# Mutating a minibinder against a CSS-motif domain-containing protein

The binder covers a largely helical patch of its target, a CSS-motif domain-containing protein from Enterobacteriaceae. The patch runs from polar residues at one end, through exposed leucine, valine and tryptophan side chains, into a loop containing two prolines.

Target sequence, which may be one domain of the protein: MLVRSESLLVQTESVKTAAKSHVNIGDSPCTNENILHLRVVVWPYPLIKDVGYIIKGELACSALWGSLRPTLSLEHFDKKWPSREGVWLFGIKLMDDISVNGYISEGIMVTLSPFVFRRFETDMYSKNFSAVVGNSKHDRHYSI

Starting binder, 64 residues with three helices: SRSAYEIKQSMTDDQRAELASEGLDVLRNSNRNDDDEVERRLDEAVEAFSERHGIDLPPDLFRR

Predicted structure:
Amino acid sequence: MLVRSESLLVQTESVKTAAKSHVNIGDSPCTNENILHLRVVVWPYPLIKDVGYIIKGELACSALWGSLRPTLSLEHFDKKWPSREGVWLFGIKLMDDISVNGYISEGIMVTLSPFVFRRFETDMYSKNFSAVVGNSKHDRHYSI
Amino acid sequence: SRSAYEIKQSMTDDQRAELASEGLDVLRNSNRNDDDEVERRLDEAVEAFSERHGIDLPPDLFRR
């Protein structure tokens, strides 16, 4: 078995693809079966904390949270970095005590492990953020 | 009391991949319209994995 120490971008894209391929176009994605599938497919990826489905611009369900009533707004965040097929949002305030960083593409939200951010905080001299996320050659700062 | 994420971080890459592969096998081979059967078989897979690797995973790991 290959070691699963692949880059954040590769892990993010892998879990997004698995989540997207399971859901038929036009169906409501937040069935019990689909949530169980999310819980299984997120498991191989140590840099990924959660994966979920976006409905009408809000997080509607995820592997970590199950079905969300009400859905969670994604409009309050610290920083945004567009990419070719999606957007990275940093410091998303999901609830009063819960902030996450994530990637949103094609109706899927991938939430990053806090472990990723501890590594960036520890490596104050690292300029590898663009290489880690594969987004831009411009240096970007992110909030934790 | 440990979150699924914390448990996930304590496993090796090979253990995580094996557990996920077995969970996917359950999902492929179960009646997708019978949530109770799917959940029971996922719990059984986690239990078997825990016994096989000598680790203490809650059986309802994939339902948390």

All structures and binding outcomes here are computational estimates, and none has been measured. Each mutant is made from the current lead, the best design up to that point, and is compared with it. Mutations are always in the binder.

1. Y5L replaces a tyrosine in the first helix that lies against target K49, S113 and P114 and hydrogen-bonds to S113. Assessed for binding, the mutant is predicted to hold the target more strongly than the starting design. Leucine keeps the P114 contact, while binder D13 loses its contact with target R4. A compact nonpolar side chain may suit the proline surface well enough to make the hydrogen bond dispensable. Y5L is carried forward.

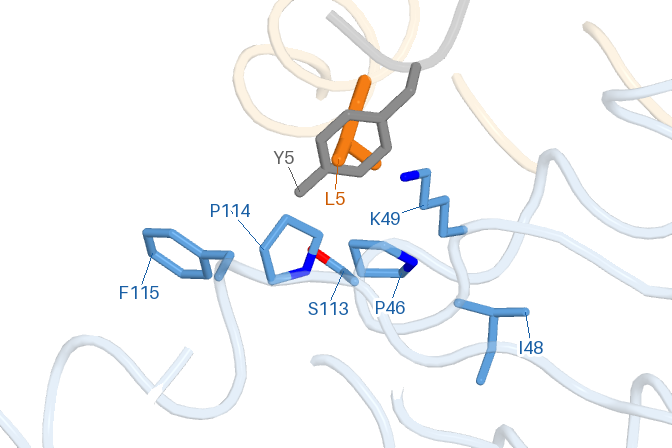
Y5L near target K49, S113, P114 and F115, with the old side chain gray, the new one orange and target residues blue. Each close-up shows one of several predicted models, with close polar atoms joined by dashes; the text goes by what most predictions agree on, which may be fewer bonds.

2. T12I changes a threonine in the loop between the first two helices, where it makes no consistent contact with the target. On this prediction, T12I would make binding much weaker. The binder can no longer be placed reliably, which direct contacts do not explain. Threonine often caps the start of a helix, a role isoleucine cannot fill.

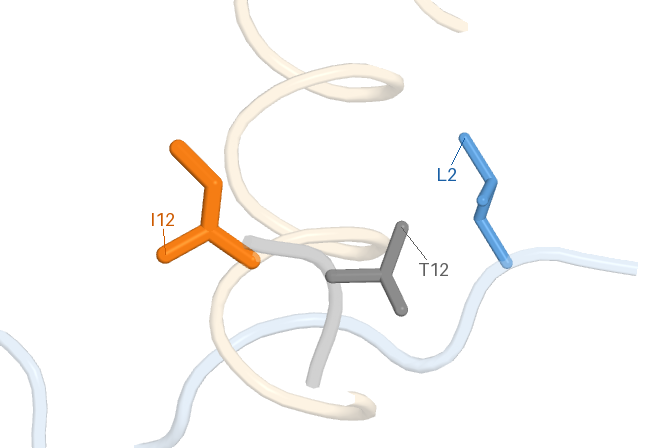
T12I laid onto the earlier design's pose, with target L2.

3. L42Y alters a leucine in the third helix that rests on target L36. I'd call L42Y a heavy loser for predicted binding. No dependable bound arrangement emerges. The longer, hydroxyl-tipped ring probably fits poorly where two leucines meet.

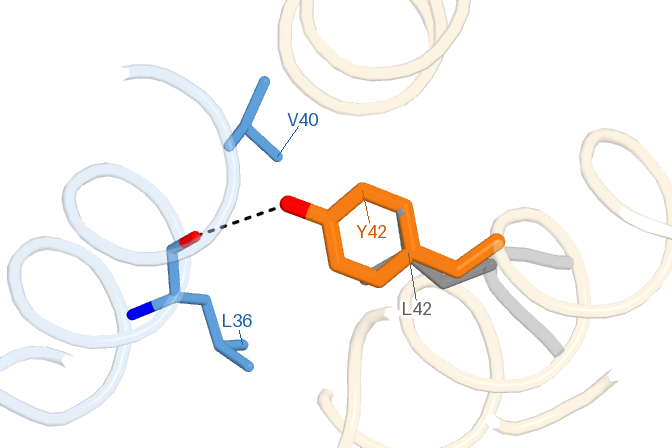
L42Y beside target L36 and V40.

4. R16K exchanges an arginine in the second helix that lies along target W43, P44 and P46. The mutant is expected to bind far less strongly than the current lead. Its position on the target becomes uncertain although the positive charge is preserved. This suggests that arginine's reach and flat guanidinium group matter against these rings.

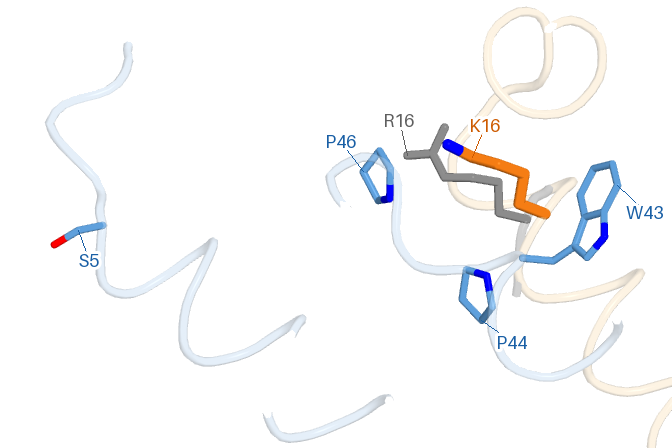
R16K with target S5, W43, P44 and P46.

5. V38I adds one carbon to a valine in the third helix that only grazes target L36. By this calculation, V38I would strengthen binding. Isoleucine lightly brushes both E33 and L36 of the target, and binder D35 gains contact with target N32. The extra bulk may help seat this end of the helix. V38I joins Y5L in the current lead.

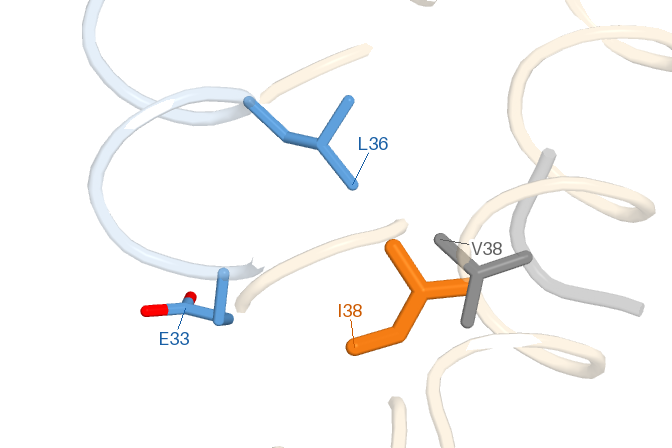
V38I beside target E33 and L36.

6. L24W puts tryptophan in place of a second-helix leucine that sits against target V40. For modelled binding, I'd count L24W a loser by a wide margin. The prediction gives no trustworthy placement, so there are no new contacts to read. The indole ring is plausibly too large for the space beside V40.

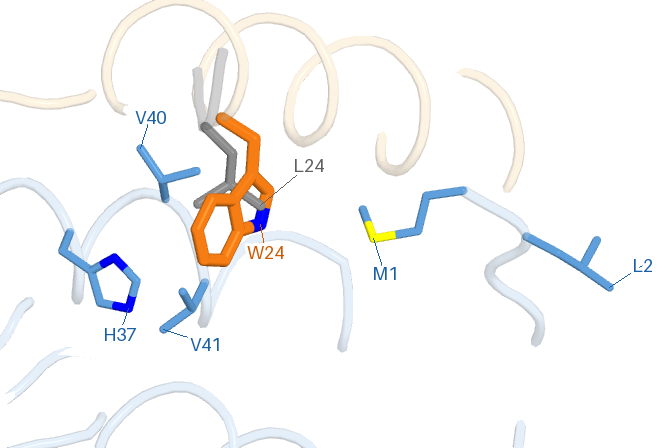
L24W with target H37, V40 and V41.

7. D35T replaces a third-helix aspartate that touches and hydrogen-bonds to target N32. This mutant is computed to bind more strongly than the current lead. Threonine still touches N32, without the hydrogen bond. Binder E39 also gives up a hydrogen bond to N32 and settles against target L36, which binder L27 leaves. Removing a negative charge near target E33 may help, as may the repacking. D35T is kept alongside Y5L/V38I.

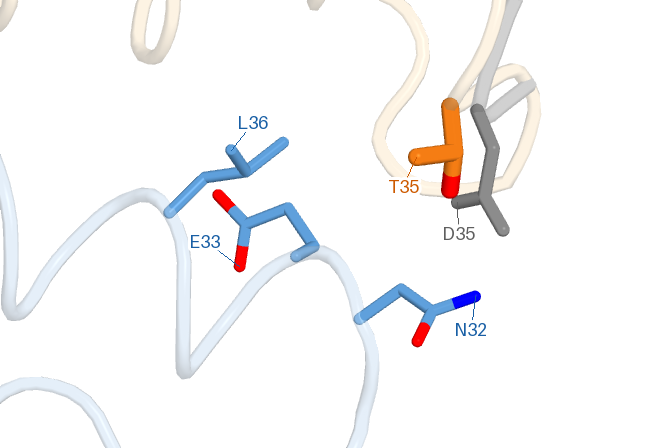
D35T with target N32, E33 and L36.

8. M11W changes the methionine in the loop after the first helix, which leans on target W43. The prediction is that M11W would weaken binding greatly. The new ring still meets W43 and binder L5 gains target K49, but binder K8 loses its packing against target Y45 and P46, and binder R64 loses its backbone hydrogen bond to target R39. A rigid ring seems to disturb its neighbors where flexible methionine fits.

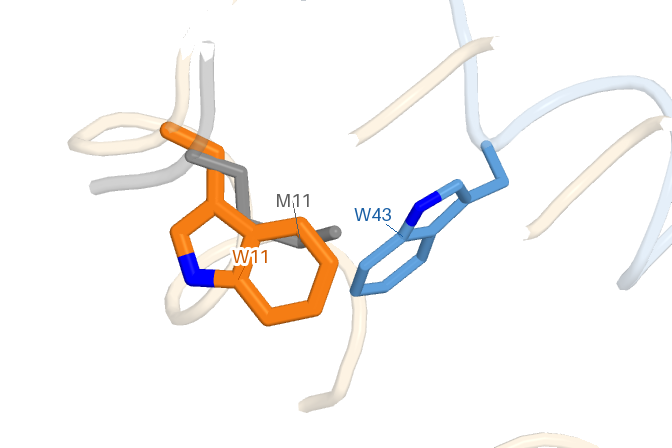
M11W beside target W43.

9. R16A trims the arginine that spans target W43, P44 and P46 to a methyl group. I'd rate R16A a major loser for predicted binding. Alanine scarcely reaches W43. Binder K8 stops packing against target Y45 and P46, and binder Q9 loses its hydrogen bond to the P46 backbone, although binder R32 gains contact with target H22. Together with R16K, this suggests that arginine's particular shape supports the grip on the target loop.

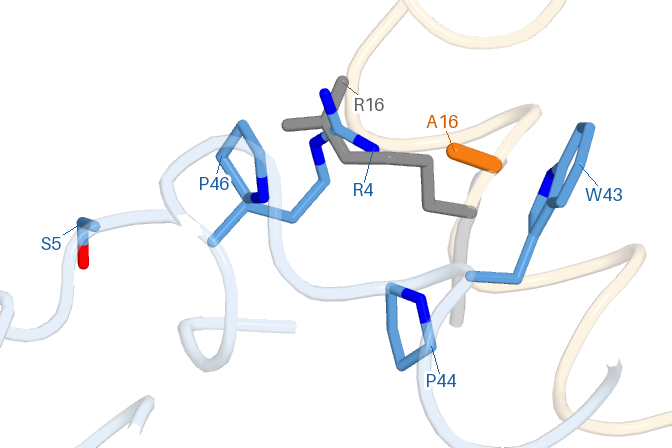
R16A with target W43, P44 and P46.

10. F62I swaps a phenylalanine in the binder's tail that nestles against target R39, V40 and W43. In the model, the mutant binds less strongly than the current lead. Isoleucine retains R39 and V40 but misses W43. Binder L5 and D13 pick up target K49 and S5 respectively, while binder K8 loses target P46. A shorter hydrophobic group apparently does only part of the ring's job.

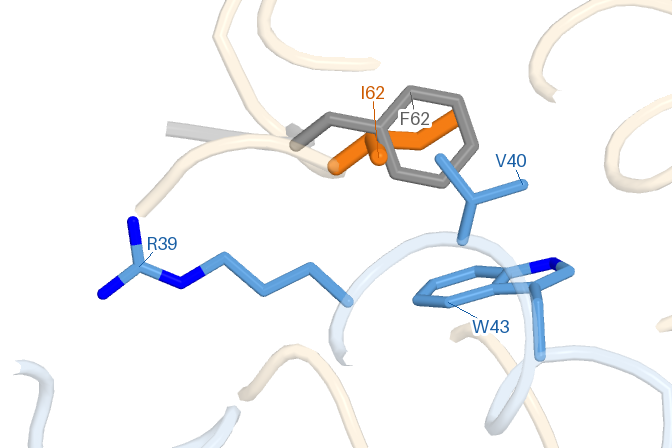
F62I with target R39, V40 and W43.

11. A20M lengthens an alanine in the second helix that faces and touches target P44. On this estimate, A20M would leave binding much weaker. Methionine reaches target V40 and V41 as well as P44, but binder K8 no longer packs against target Y45. More contacts need not mean a better fit: the larger side chain may keep the helix from sitting close.

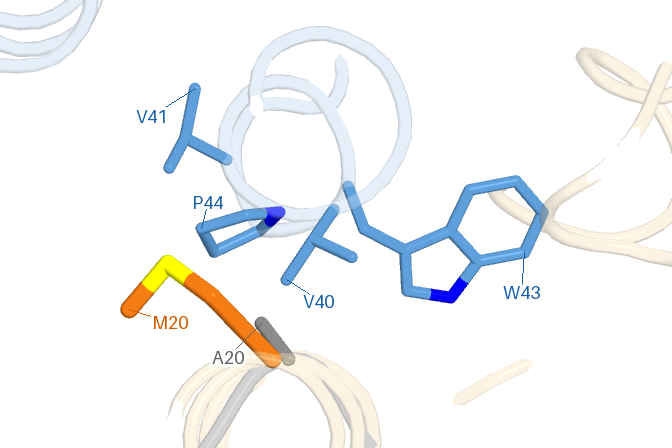
A20M with target V40, V41, W43 and P44.

12. M11E puts glutamate in place of the loop methionine lying against target W43. I'd call M11E a severe loser for computed binding. The complex has no well-defined arrangement. A carboxylate is probably costly to shield from water here, and with M11W this points to a need for a side chain both nonpolar and flexible.

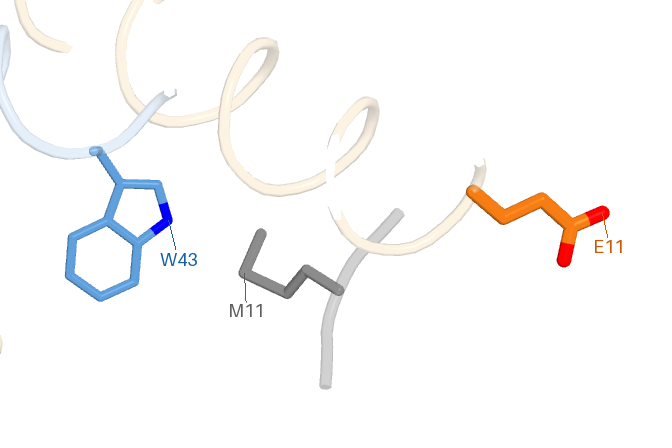
M11E laid onto the earlier design's pose, with target W43.

13. Q9R replaces a first-helix glutamine that touches target P46 and F115 and hydrogen-bonds to the P46 backbone. The mutant is predicted to bind about as strongly as the current lead. Arginine keeps only F115, and binder D13 regains contact with target R4. The losses may be minor, or offset by that gain. The current lead retains Q9.

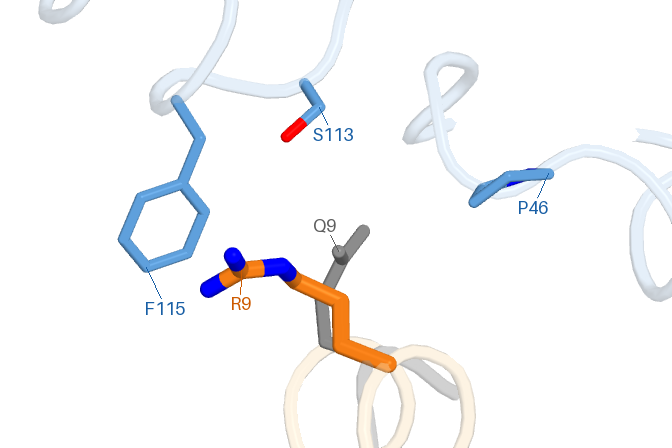
Q9R with target P46, S113 and F115.

14. F62R places arginine at the tail position where phenylalanine meets target R39, V40 and W43. As modelled, F62R would make binding far weaker. Arginine finds no lasting contact, and the binder shifts. Its K8 trades hydrogen bonds to the backbone of target V42 and Y45 for one to the W43 backbone, its K8 and M11 move onto target P44, and its L5 leaves target P114. A positive charge beside R39 likely forfeits the hydrophobic anchoring that isoleucine partly preserves.

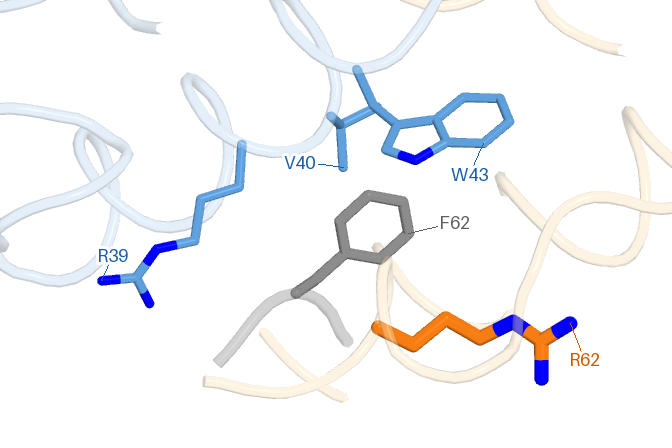
F62R with target R39, V40 and W43.

15. A20L substitutes leucine for the second-helix alanine touching target P44. I'd judge A20L a big loser for expected binding. No reliable docking is found. Since branched leucine and unbranched methionine both fare badly, limited room is the likely cause.

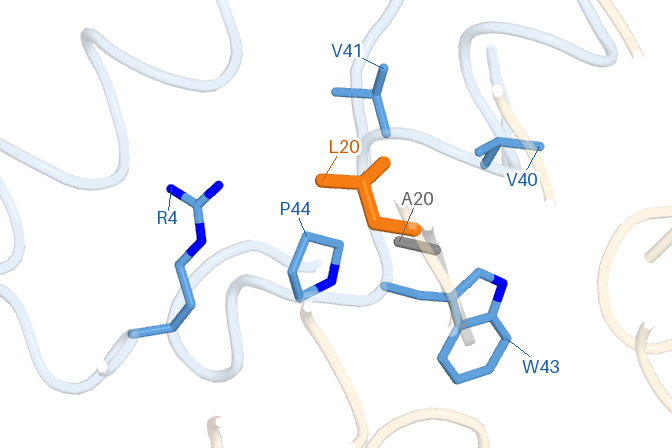
A20L with target V40, V41, W43 and P44.

16. K8W replaces a first-helix lysine that hydrogen-bonds to the backbone of target V42, Y45 and I48 and lies against target W43, Y45 and P46. The mutant is computed to bind much less strongly than the current lead. Its placement on the target is unresolved. Lysine's ammonium group can donate hydrogen bonds to several carbonyls at once, which a bulky indole presumably cannot reproduce.

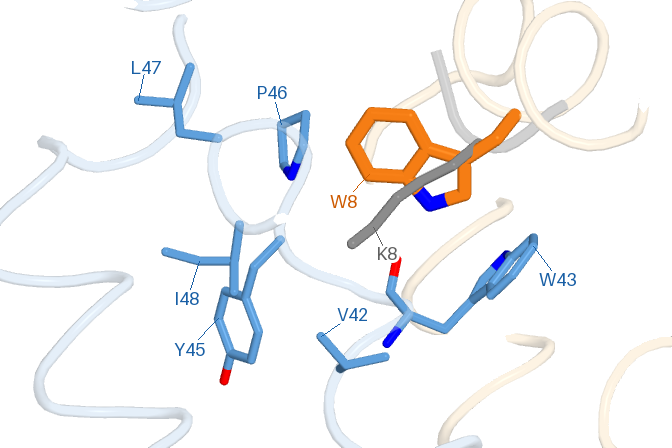
K8W laid onto the earlier design's pose, with target V42, W43, Y45, P46 and I48.

17. R64L changes the binder's C-terminal arginine, whose backbone hydrogen-bonds to target R39. On this prediction, R64L would make binding weaker. The hydrogen bond is gone, and the leucine only skims the target's R39, A63 and L64. The side chain may influence how the tail lies, even though the original contact is through the backbone.

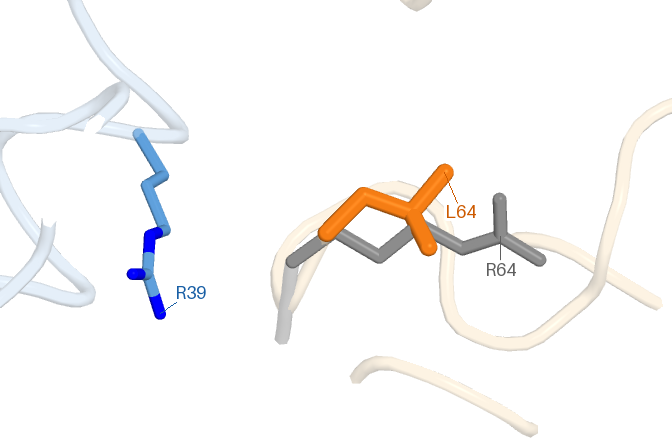
R64L beside target R39.

The best design overall is Y5L/V38I/D35T. It is predicted to bind far better than the starting design, and its interface is modelled with confidence.

Final sequence: SRSALEIKQSMTDDQRAELASEGLDVLRNSNRNDTDEIERRLDEAVEAFSERHGIDLPPDLFRR

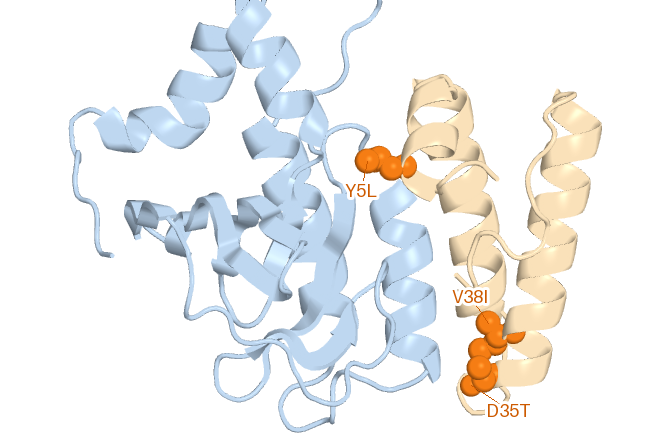
The whole final complex, with the target pale blue, the binder pale orange and the Y5L/V38I/D35T side chains as orange spheres.

The predictions favor a binder that surrounds target W43 and grips the backbone around it. On the binder, that means lysine at 8 for the backbone carbonyls, flexible nonpolar methionine at 11, arginine at 16 along the tryptophan and prolines, and phenylalanine at 62 across target R39, V40 and W43. They also favor a small alanine at 20, leucines at 24 and 42 against target V40 and L36 respectively, and keeping binder T12 and R64.

The predicted gains lie at the edges of this core: leucine at 5 against target P114, isoleucine at 38 by target L36, and uncharged threonine at 35 by target N32. Binder position 9 accepts either glutamine or arginine. The changes to avoid, on these predictions, are added bulk at 8, 11, 20, 24 or 42, charge at 11 or 62, and shorter side chains at 16 or 62.